# Side-chain swaps in a minibinder against a TIM barrel protein

The starting design was a 68-residue minibinder set against a xylose isomerase-like TIM barrel domain-containing protein from Nocardiaceae.

Target: MLRRIGADRFGVLAATMAGQGWNESLETIRASGLRPEFIAGGCRAMHDGGGWERVLSTLERAVDAAAEIGVPTVCFTSGGSGRLSWEEAADAAVDRFGPLVEYAQERGVGLALENTMSIRSAMSFTHSVADIAALGRRLEVGLMVDLCSAWQERGLMQTIGDNLDAIRIVQIGDRHVDATSVPNRRVPGEGSIPLDRMVSEVGALGYTGLVDLELLGPVIDEEGPENAMARGLEWMRIYVP

Starting binder: MKKKILTKIHIVFPAGSLKSSSTVRWLVNVLTITTDSDDEPDYDLHDKPEDYDDDNIKFTFKLVEKEA

Co-folded model of the target and the binder:
């Protein structure tokens, strides 16, 4: 059964750390007394060698930061496929991410590959939990399972159950099925996704790891983070006991 | 000129019961964009910093506190 603790744990974006400055970000995190559970980085250039060195450098820096302050996981997306087929992109990803996998292993930092919605094709060609499970096995990395992106995937709970040992983080968020913009996540219970049943089903499969509530989008921005987090925390207290 | 503030929140729960507290605290990821446009930004906070090498774009952490 999933258990809940206080809101002193959070997720960090590599973009935020790099943009504020890596050393300044580490000082901010240390001074906060809060516990980062993952650093997440994106990838827009996996298929194109022009920007790959910078992507790899940023992700390796995130691994170094994670090792320095005891963050157990660095999450990443597969990058866009450009004009490649899925299979060609997967082959390219194995080649491209190989050095990152070795870098993280040498430093005792876990990696997790995240699925996305297909509208996010610039950052990811792995748009299902089945996709990240398949590519993740080839890369020998763990998974961040984003239920908001995958909630209608055929066979989803079977796929989660078959890959429990690889799943490092389950991410949740709500959205309206008729929303016309992305990102447009909502506080759980305020969208169309049956998250209460889905979280219960994931727990029933035996998942006992981290649950990440991801909130972003125009509604979240309009109301502000204080109110959104308070309502999100209230939902988590009820449905992620 | 308009100031757009994009916030990405990750509240993380390990296995375990929530302890009662009078105040809860966490850091949120903030992207601040200064622009003349009313268009919705198409940036995701997962984007790399090299894509945002622009004086009109800032990445910061914001400490958020709320009485429980």
């Amino acid at each position: 059964m999933l258990r809940r603790i206080g809101a002193d744990r959070f997720g960090v974006l590599a973009a935020t750390m790099a943009g504020q400055g890596w050393n300044e970000s580490l000082e901010t995190i240390r001074a906060s007394g809060l516990r980062p559970e993952f650093i997440a980085g994106g990838c827009r250039a996996m298929h194109d060698g022009g920007g790959w060195e910078r992507v790899l450098s940023t992700l390796e820096r995130a691994v170094d930061a994670a090792a320095e302050i005891g963050v157990p996981t660095v999450c990443f997306t597969s990058g866009g496929s450009g004009r490649l087929s899925w299979e060609e992109a997967a082959d390219a990803a194995v080649d491209r991410f190989g050095p990152l996998v070795e870098y993280a292993q040498e430093r005792g930092v876990g990696l997790a590959l995240e699925n996305t919605m297909s509208i996010r094709s610039a950052m990811s060609f792995t748009h299902s939990v089945a996709d990240i499970a398949a590519l993740g096995r080839r890369l020998e990395v763990g998974l961040m399972v984003d239920l908001c992106s995958a909630w209608q995937e055929r066979g989803l709970m079977q796929t989660i159950g078959d890959n429990l040992d690889a799943i490092r983080i389950v991410q949740i968020g709500d959205r309206h099925v008729d929303a016309t913009s992305v990102p447009n996540r909502r506080v759980p219970g305020e969208g169309s996704i049956p998250l209460d049943r889905m979280v219960s089903e994931v727990g029933a499969l035996g998942y006992t790891g981290l649950v990440d509530l991801e909130l972003l989008g125009p509604v979240i921005d309009e109301e502000g983070p204080e109110n959104a987090m308070a309502r999100g925390l209230e939902w988590m207290r009820i449905y992620v006991p | 000129m308009k100031k757009k503030i994009l916030t990405k929140i990750h509240i993380v729960f390990p296995a375990g019961s929530l302890k009662s507290s009078s105040t809860v605290r966490w850091l949120v990821n903030v992207l601040t964009i200064t622009t003349d446009s009313d268009d919705e930004p198409d940036y995701d906070l997962h984007d790399k910093p090299e894509d945002y090498d622009d004086d009109n774009i800032k990445f910061t952490f914001k400490l958020v506190e709320k009485e429980a």

The binder's first strand paired with the target's strands, making backbone hydrogen bonds to Arg9 and Gly11 on one side and Val211, Leu213 and Leu215 on the other. Its second and third strands lay mainly against target helices, while its helix reached nearby loops.

All structures and binding outcomes here were computed, and none was measured. Each variant was built on and compared with the best design so far, the incumbent.

## A15W

A15W came out ahead in the prediction and became the incumbent. In this binder loop, alanine had only grazed target Thr208 and Gly209. Tryptophan reached a largely hydrophobic target pocket including Val170, Val199, Val202, Tyr207, Val211 and Val240, and its backbone hydrogen-bonded to Gly209. Burying the large ring probably outweighed some lost packing along the binder's first strand.

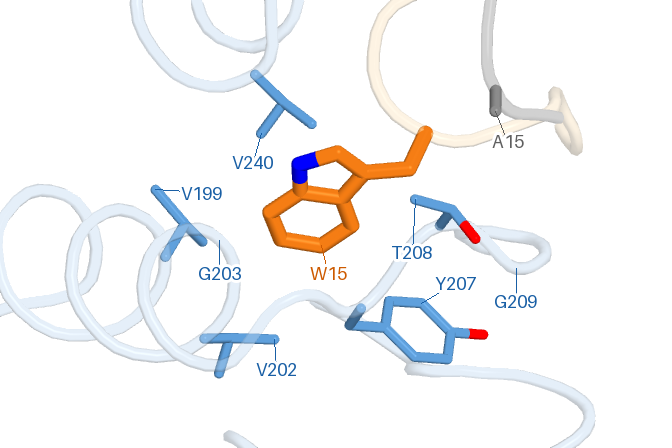
A15W, with the old side chain gray, the new one orange, and target residues including Val199, Tyr207 and Val240 blue. Each close-up shows one of several predicted models, with close polar atoms joined by dashes; the description keeps to bonds found in a majority of the models.

## W26V+K48N

Predicted binding improved with W26V+K48N, and both swaps were kept. On the binder's second strand, Trp26 had leaned on target Glu226 and Met229, whereas valine met target Phe10. Binder loop residue Lys48 had sat near the similarly charged target Arg44, which neutral asparagine now contacted. Relief of that repulsion may have helped, as may the packing regained by binder Ile9 and Ile11, but neither swap was tested alone.

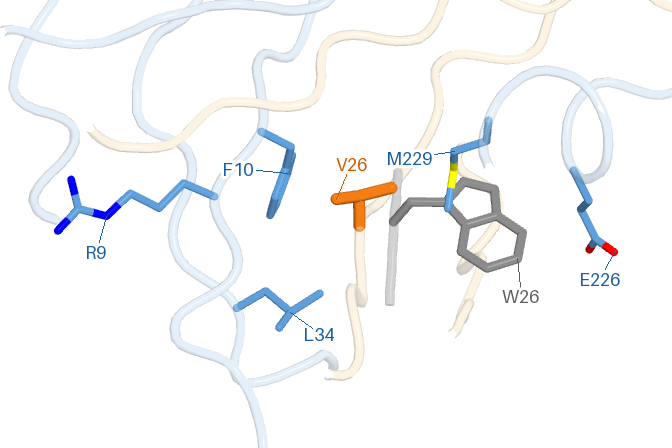
W26V with target Phe10, Glu226 and Met229.

## Y43H+F61H

Y43H+F61H fell behind in the prediction and was dropped. In the binder's helix, His43 kept tyrosine's hydrogen bond to target Asp221 but lost the one to Gly217, along with the Leu216 contact. On the third strand, His61 exchanged contacts with target Val12 and Met17 for hydrogen bonds to Gln20 and Ser25. Either smaller, more polar ring could have cost useful packing.

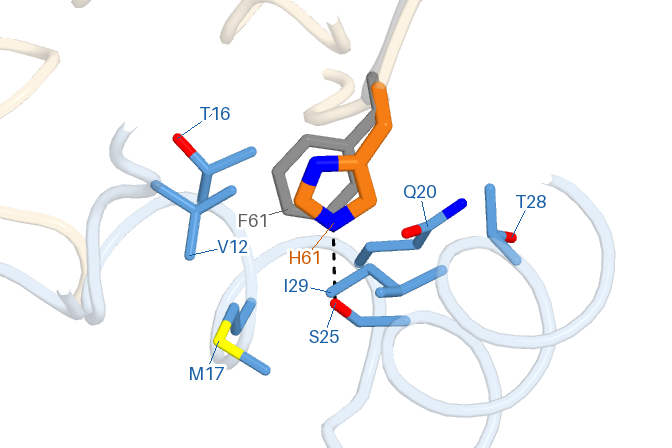
F61H with target Val12, Met17, Gln20 and Ser25.

## K8V+W15M+F59S

K8V+W15M+F59S reduced predicted binding, so the incumbent stayed. On the binder's first strand, Val8 could not make lysine's salt bridge to target Glu214. Binder Met15 filled less of the tryptophan pocket, and third-strand Ser59 lost target Ala15 while gaining hydrogen bonds to the target backbone. Any of these losses could have contributed.

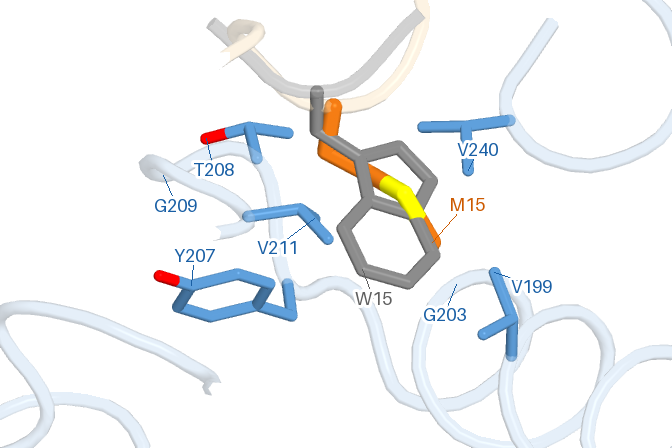
W15M with target Val199, Tyr207, Val211 and Val240.

## S21K+Y52V+K66V

With S21K+Y52V+K66V, predicted binding improved, and all three swaps were carried forward. Binder loop positions 21 and 52 had lacked stable contacts, but lysine now lay against target Arg237 and valine against Gly19. On the third strand, Val66 met target Glu226 and Met229, where lysine had touched Ala230. A compact nonpolar group plausibly suited that helix face, though its share of the gain was not isolated.

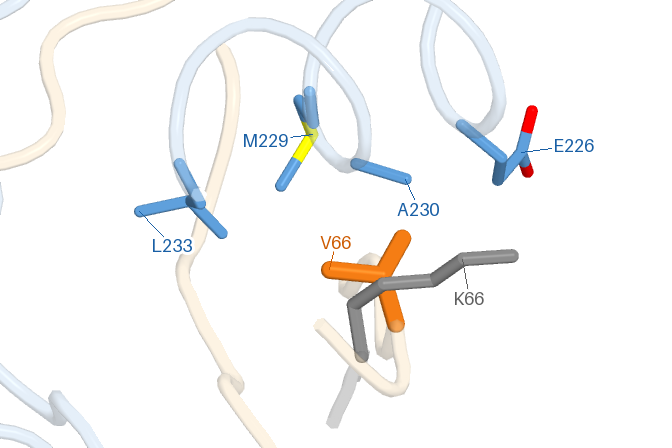
K66V with target Glu226, Met229 and Ala230.

## T7Y+F61Y

T7Y+F61Y left predicted binding essentially unchanged and was not kept. The binder's first-strand Tyr7 lost threonine's side-chain hydrogen bond to target Asp221 but rested against that residue and Pro225. Binder Tyr61 gained a hydrogen bond to target Ser25 while losing the Met17 contact and the backbone bond to Gln20. These trades may have balanced out.

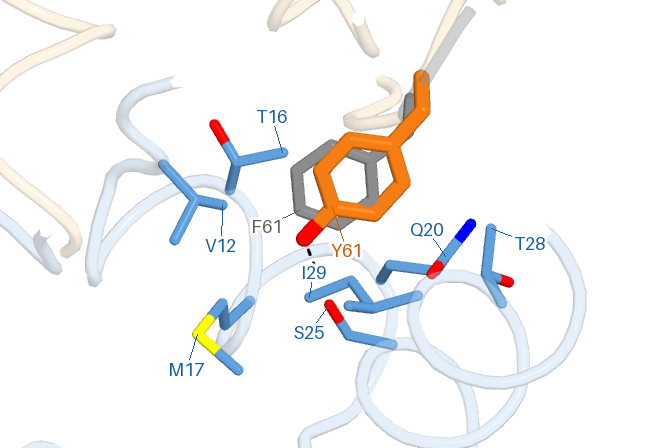
F61Y with target Met17, Gln20 and Ser25.

## L6A

L6A came out about level in the prediction, and the incumbent held. Leucine and alanine alike only brushed target Asp221, suggesting that this first-strand side chain contributed little to the interface.

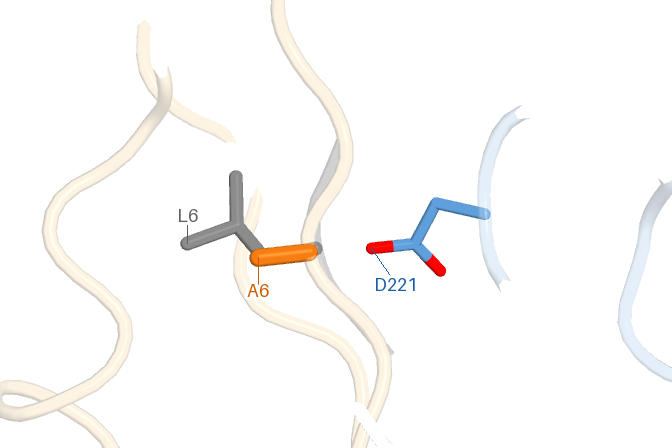
L6A with target Asp221.

## E50K

Predicted binding was about the same with E50K, which was set aside. Binder Glu50 had been at the fringe of target Arg44 and Arg54, and lysine just reached Arg54. This loop position was probably too peripheral for a charge reversal to matter.

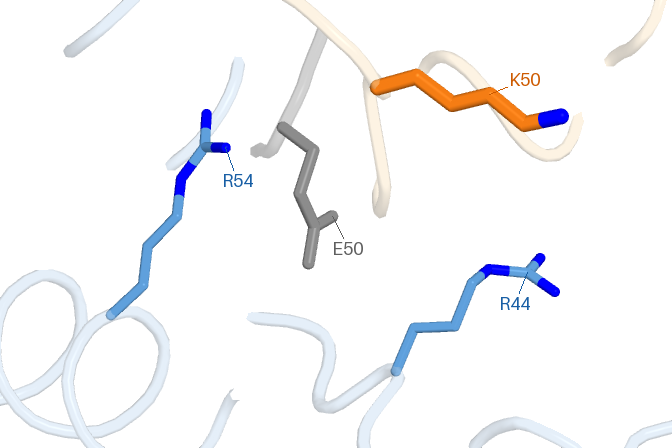
E50K with target Arg44 and Arg54.

## V12W

V12W came out far behind in the prediction and was rejected. On the binder's first strand, tryptophan kept valine's target neighbours, including Phe10, Phe38 and Leu210, but the backbone hydrogen bond to target Arg9 disappeared. The bulky ring likely disturbed strand pairing in a space that valine already filled.

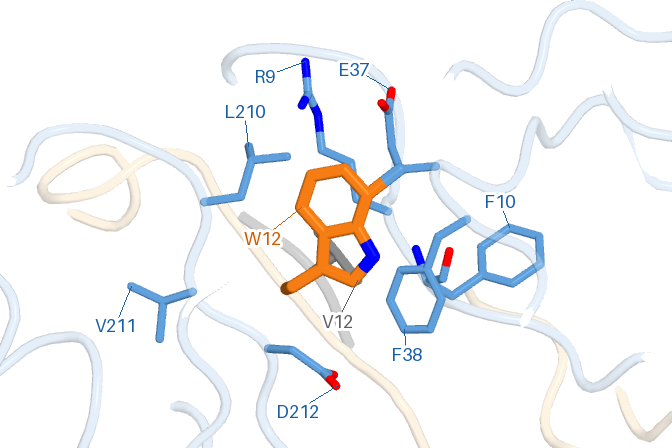
V12W with target Arg9, Phe10, Phe38 and Leu210.

## L18A+F59L+F61Y

L18A+F59L+F61Y made no clear difference to predicted binding and was not adopted. In the binder's loop, Ala18 touched target Met236 in place of Leu233. Binder Leu59 retained target Thr16 and Gly19 but lost Ala15, and binder Tyr61 again traded Met17 for a hydrogen bond to Ser25. Enough packing apparently remained against these target helices.

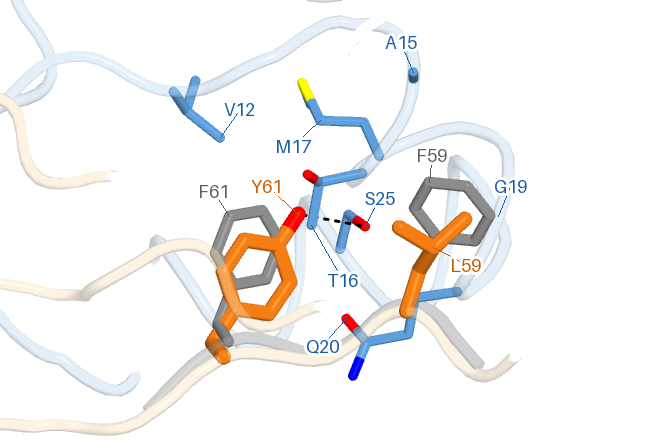
F61Y and F59L with target Ala15, Thr16, Gly19 and Ser25.

## I9V

I9V left predicted binding about unchanged, so isoleucine stayed. The shorter first-strand side chain lost target Pro225 but preserved the Leu215 and Met229 contacts and the backbone pairing. Binder Thr7 picked up Pro225, perhaps compensating.

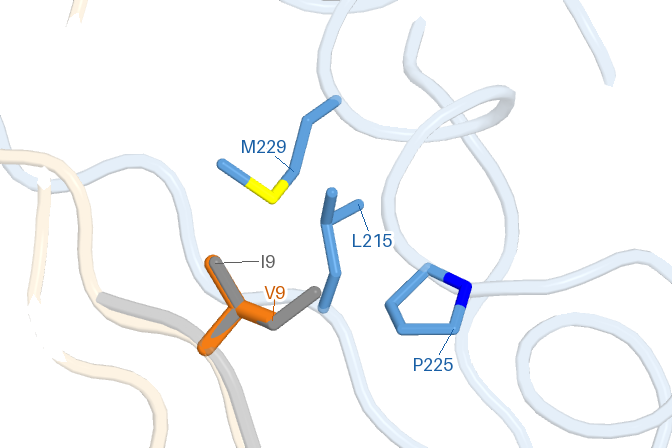
I9V with target Leu215, Pro225 and Met229.

## I11L+S20E+L63P

I11L+S20E+L63P roughly tied with the incumbent in the prediction and did not replace it. Binder Leu11 reproduced isoleucine's pairing with target Leu213 and its contacts with Met229 and Leu233. Binder loop position 20 stayed marginal to target Arg237, and third-strand Pro63 gave up only a glancing contact with target Leu34. Proline often disrupts strands, but this combination showed no clear cost.

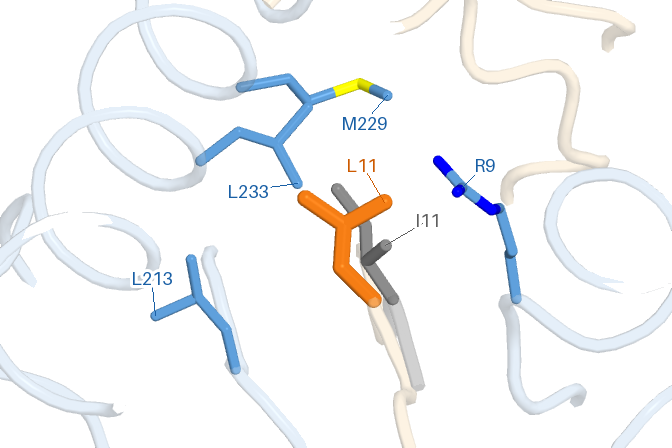
I11L with target Leu213, Met229 and Leu233.

## F61I

Predicted binding held steady with F61I, and the incumbent remained. Isoleucine lost target Thr16 but still reached target Val12, Met17, Ser25 and Thr28. A sizeable aliphatic side chain therefore seemed able to stand in for the ring.

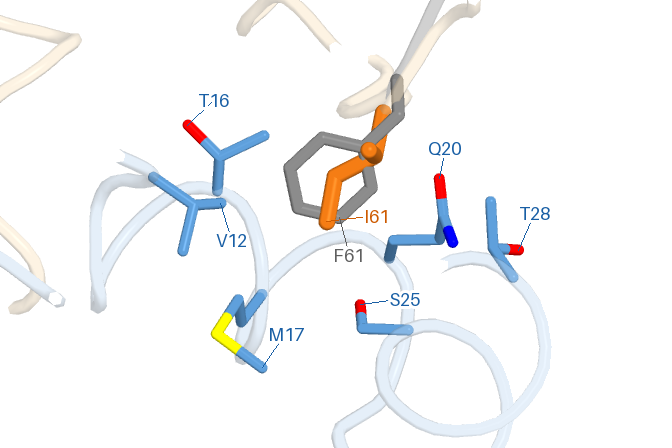
F61I with target Val12, Met17, Ser25 and Thr28.

## I5K+T23Y+H46I

I5K+T23Y+H46I had little effect on predicted binding and was left out. Binder strand positions 5 and 23 hardly met the target before or after. In the binder's helix, His46 had rested on target Leu13, which isoleucine only skimmed, with no evident net penalty.

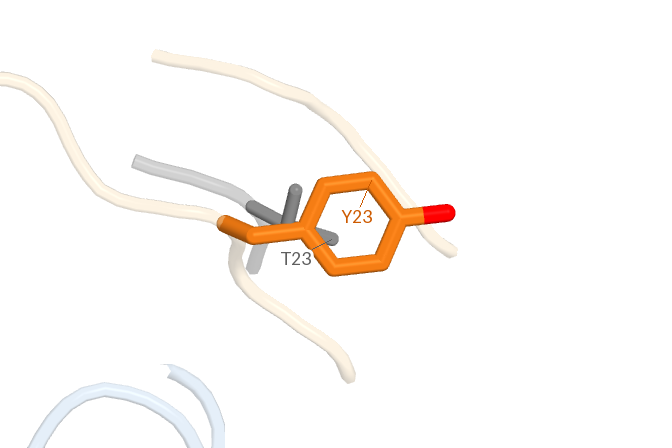
T23Y, with no target residue near enough to be drawn.

## F61Y

F61Y alone finished about even in the prediction, so phenylalanine stayed. The added hydroxyl came with a hydrogen bond to target Ser25, while the Met17 contact and the backbone bond to Gln20 were lost. The new polar contact seemed merely to offset what it displaced.

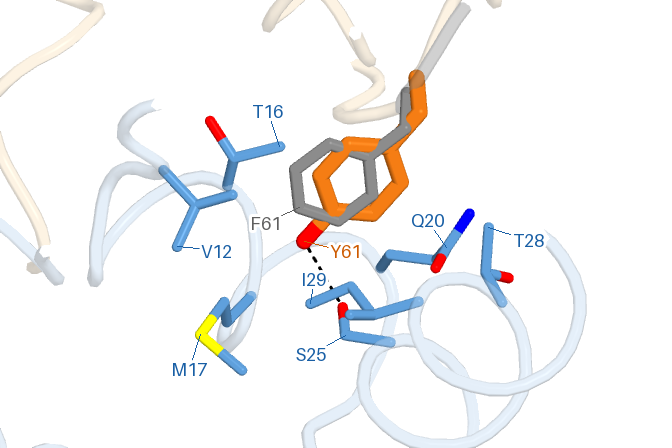
F61Y with target Val12, Met17, Gln20 and Ser25.

## P49H+F61G+E65R

Predicted binding was reduced by P49H+F61G+E65R, and the variant was discarded. Binder Gly61 kept the backbone bond to target Gln20 but lost all of phenylalanine's packing. Binder loop residue His49 gained target Gly42, while third-strand Arg65 scarcely reached target Glu226. The emptied space at position 61 was the likeliest cause, though glycine was never tried alone.

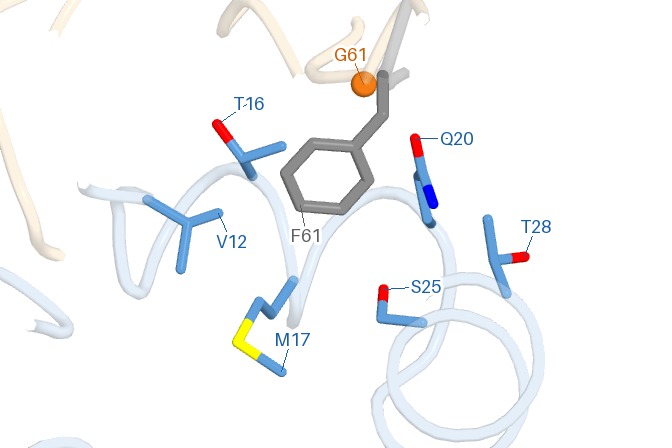
F61G with target Val12, Thr16, Met17 and Thr28.

## I9V+H10M+G16W

I9V+H10M+G16W came out behind in the prediction and was not retained. On the binder's first strand, Met10 kept the backbone pairing with target Gly11 but lost histidine's hydrogen bond to Asp212 and contact with Glu214. Binder loop residue Trp16 settled against target Thr208 and Pro241. Since I9V alone had been neutral, losing a polar partner for those acidic residues was a plausible explanation, although replacing the flexible glycine could also have hurt.

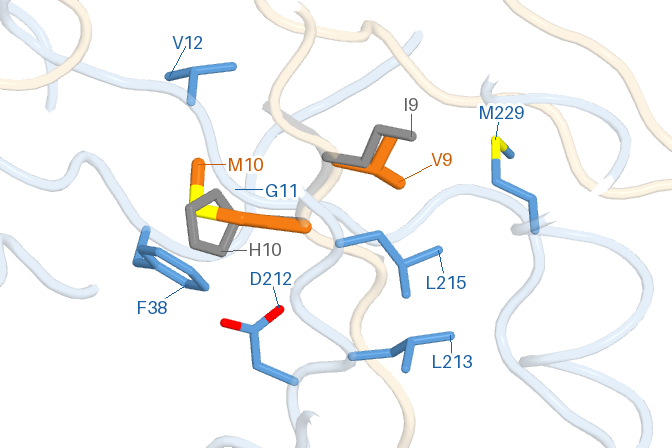
H10M and I9V with target Gly11, Phe38, Asp212 and Leu215.

## The resulting design: A15W+S21K+W26V+K48N+Y52V+K66V

The best design carried these six swaps and came out far ahead of the start in the prediction, with a confidently modelled interface.

Final binder: MKKKILTKIHIVFPWGSLKSKSTVRVLVNVLTITTDSDDEPDYDLHDNPEDVDDDNIKFTFKLVEVEA

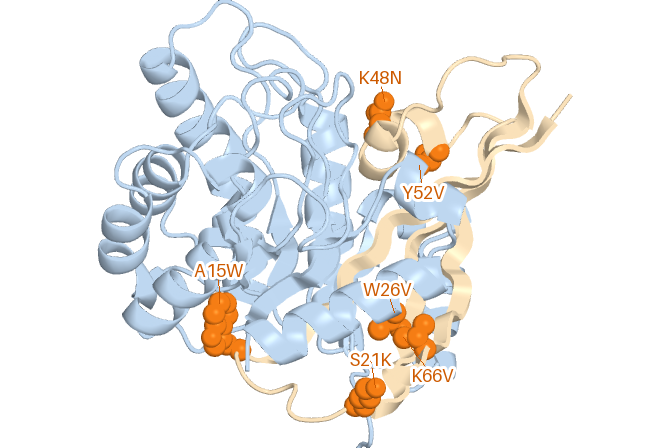
The whole final complex, with the target pale blue, the binder pale orange, and side chains that differ from the start as orange spheres.

## What this target wants from a binder

The predictions favored a paired strand through binder positions 9 to 13, with aliphatic side chains at 9 and 11 and compact valine at 12, followed by tryptophan at 15 to fill the hydrophobic pocket. Binder position 61 suited a substantial, mostly nonpolar residue, with phenylalanine, tyrosine and isoleucine performing alike.

Evidence from combined swaps was less direct. It supported keeping binder Lys8, His10 and Tyr43 opposite target Glu214, Asp212 and Asp221, respectively. It also favored valines at binder positions 26, 52 and 66, lysine at 21, and a neutral residue at 48 beside target Arg44.

The clearest thing to avoid was tryptophan's bulk at binder position 12. Variants that included methionine at 10 or 15, or histidine or glycine at 61, also had reduced predicted binding.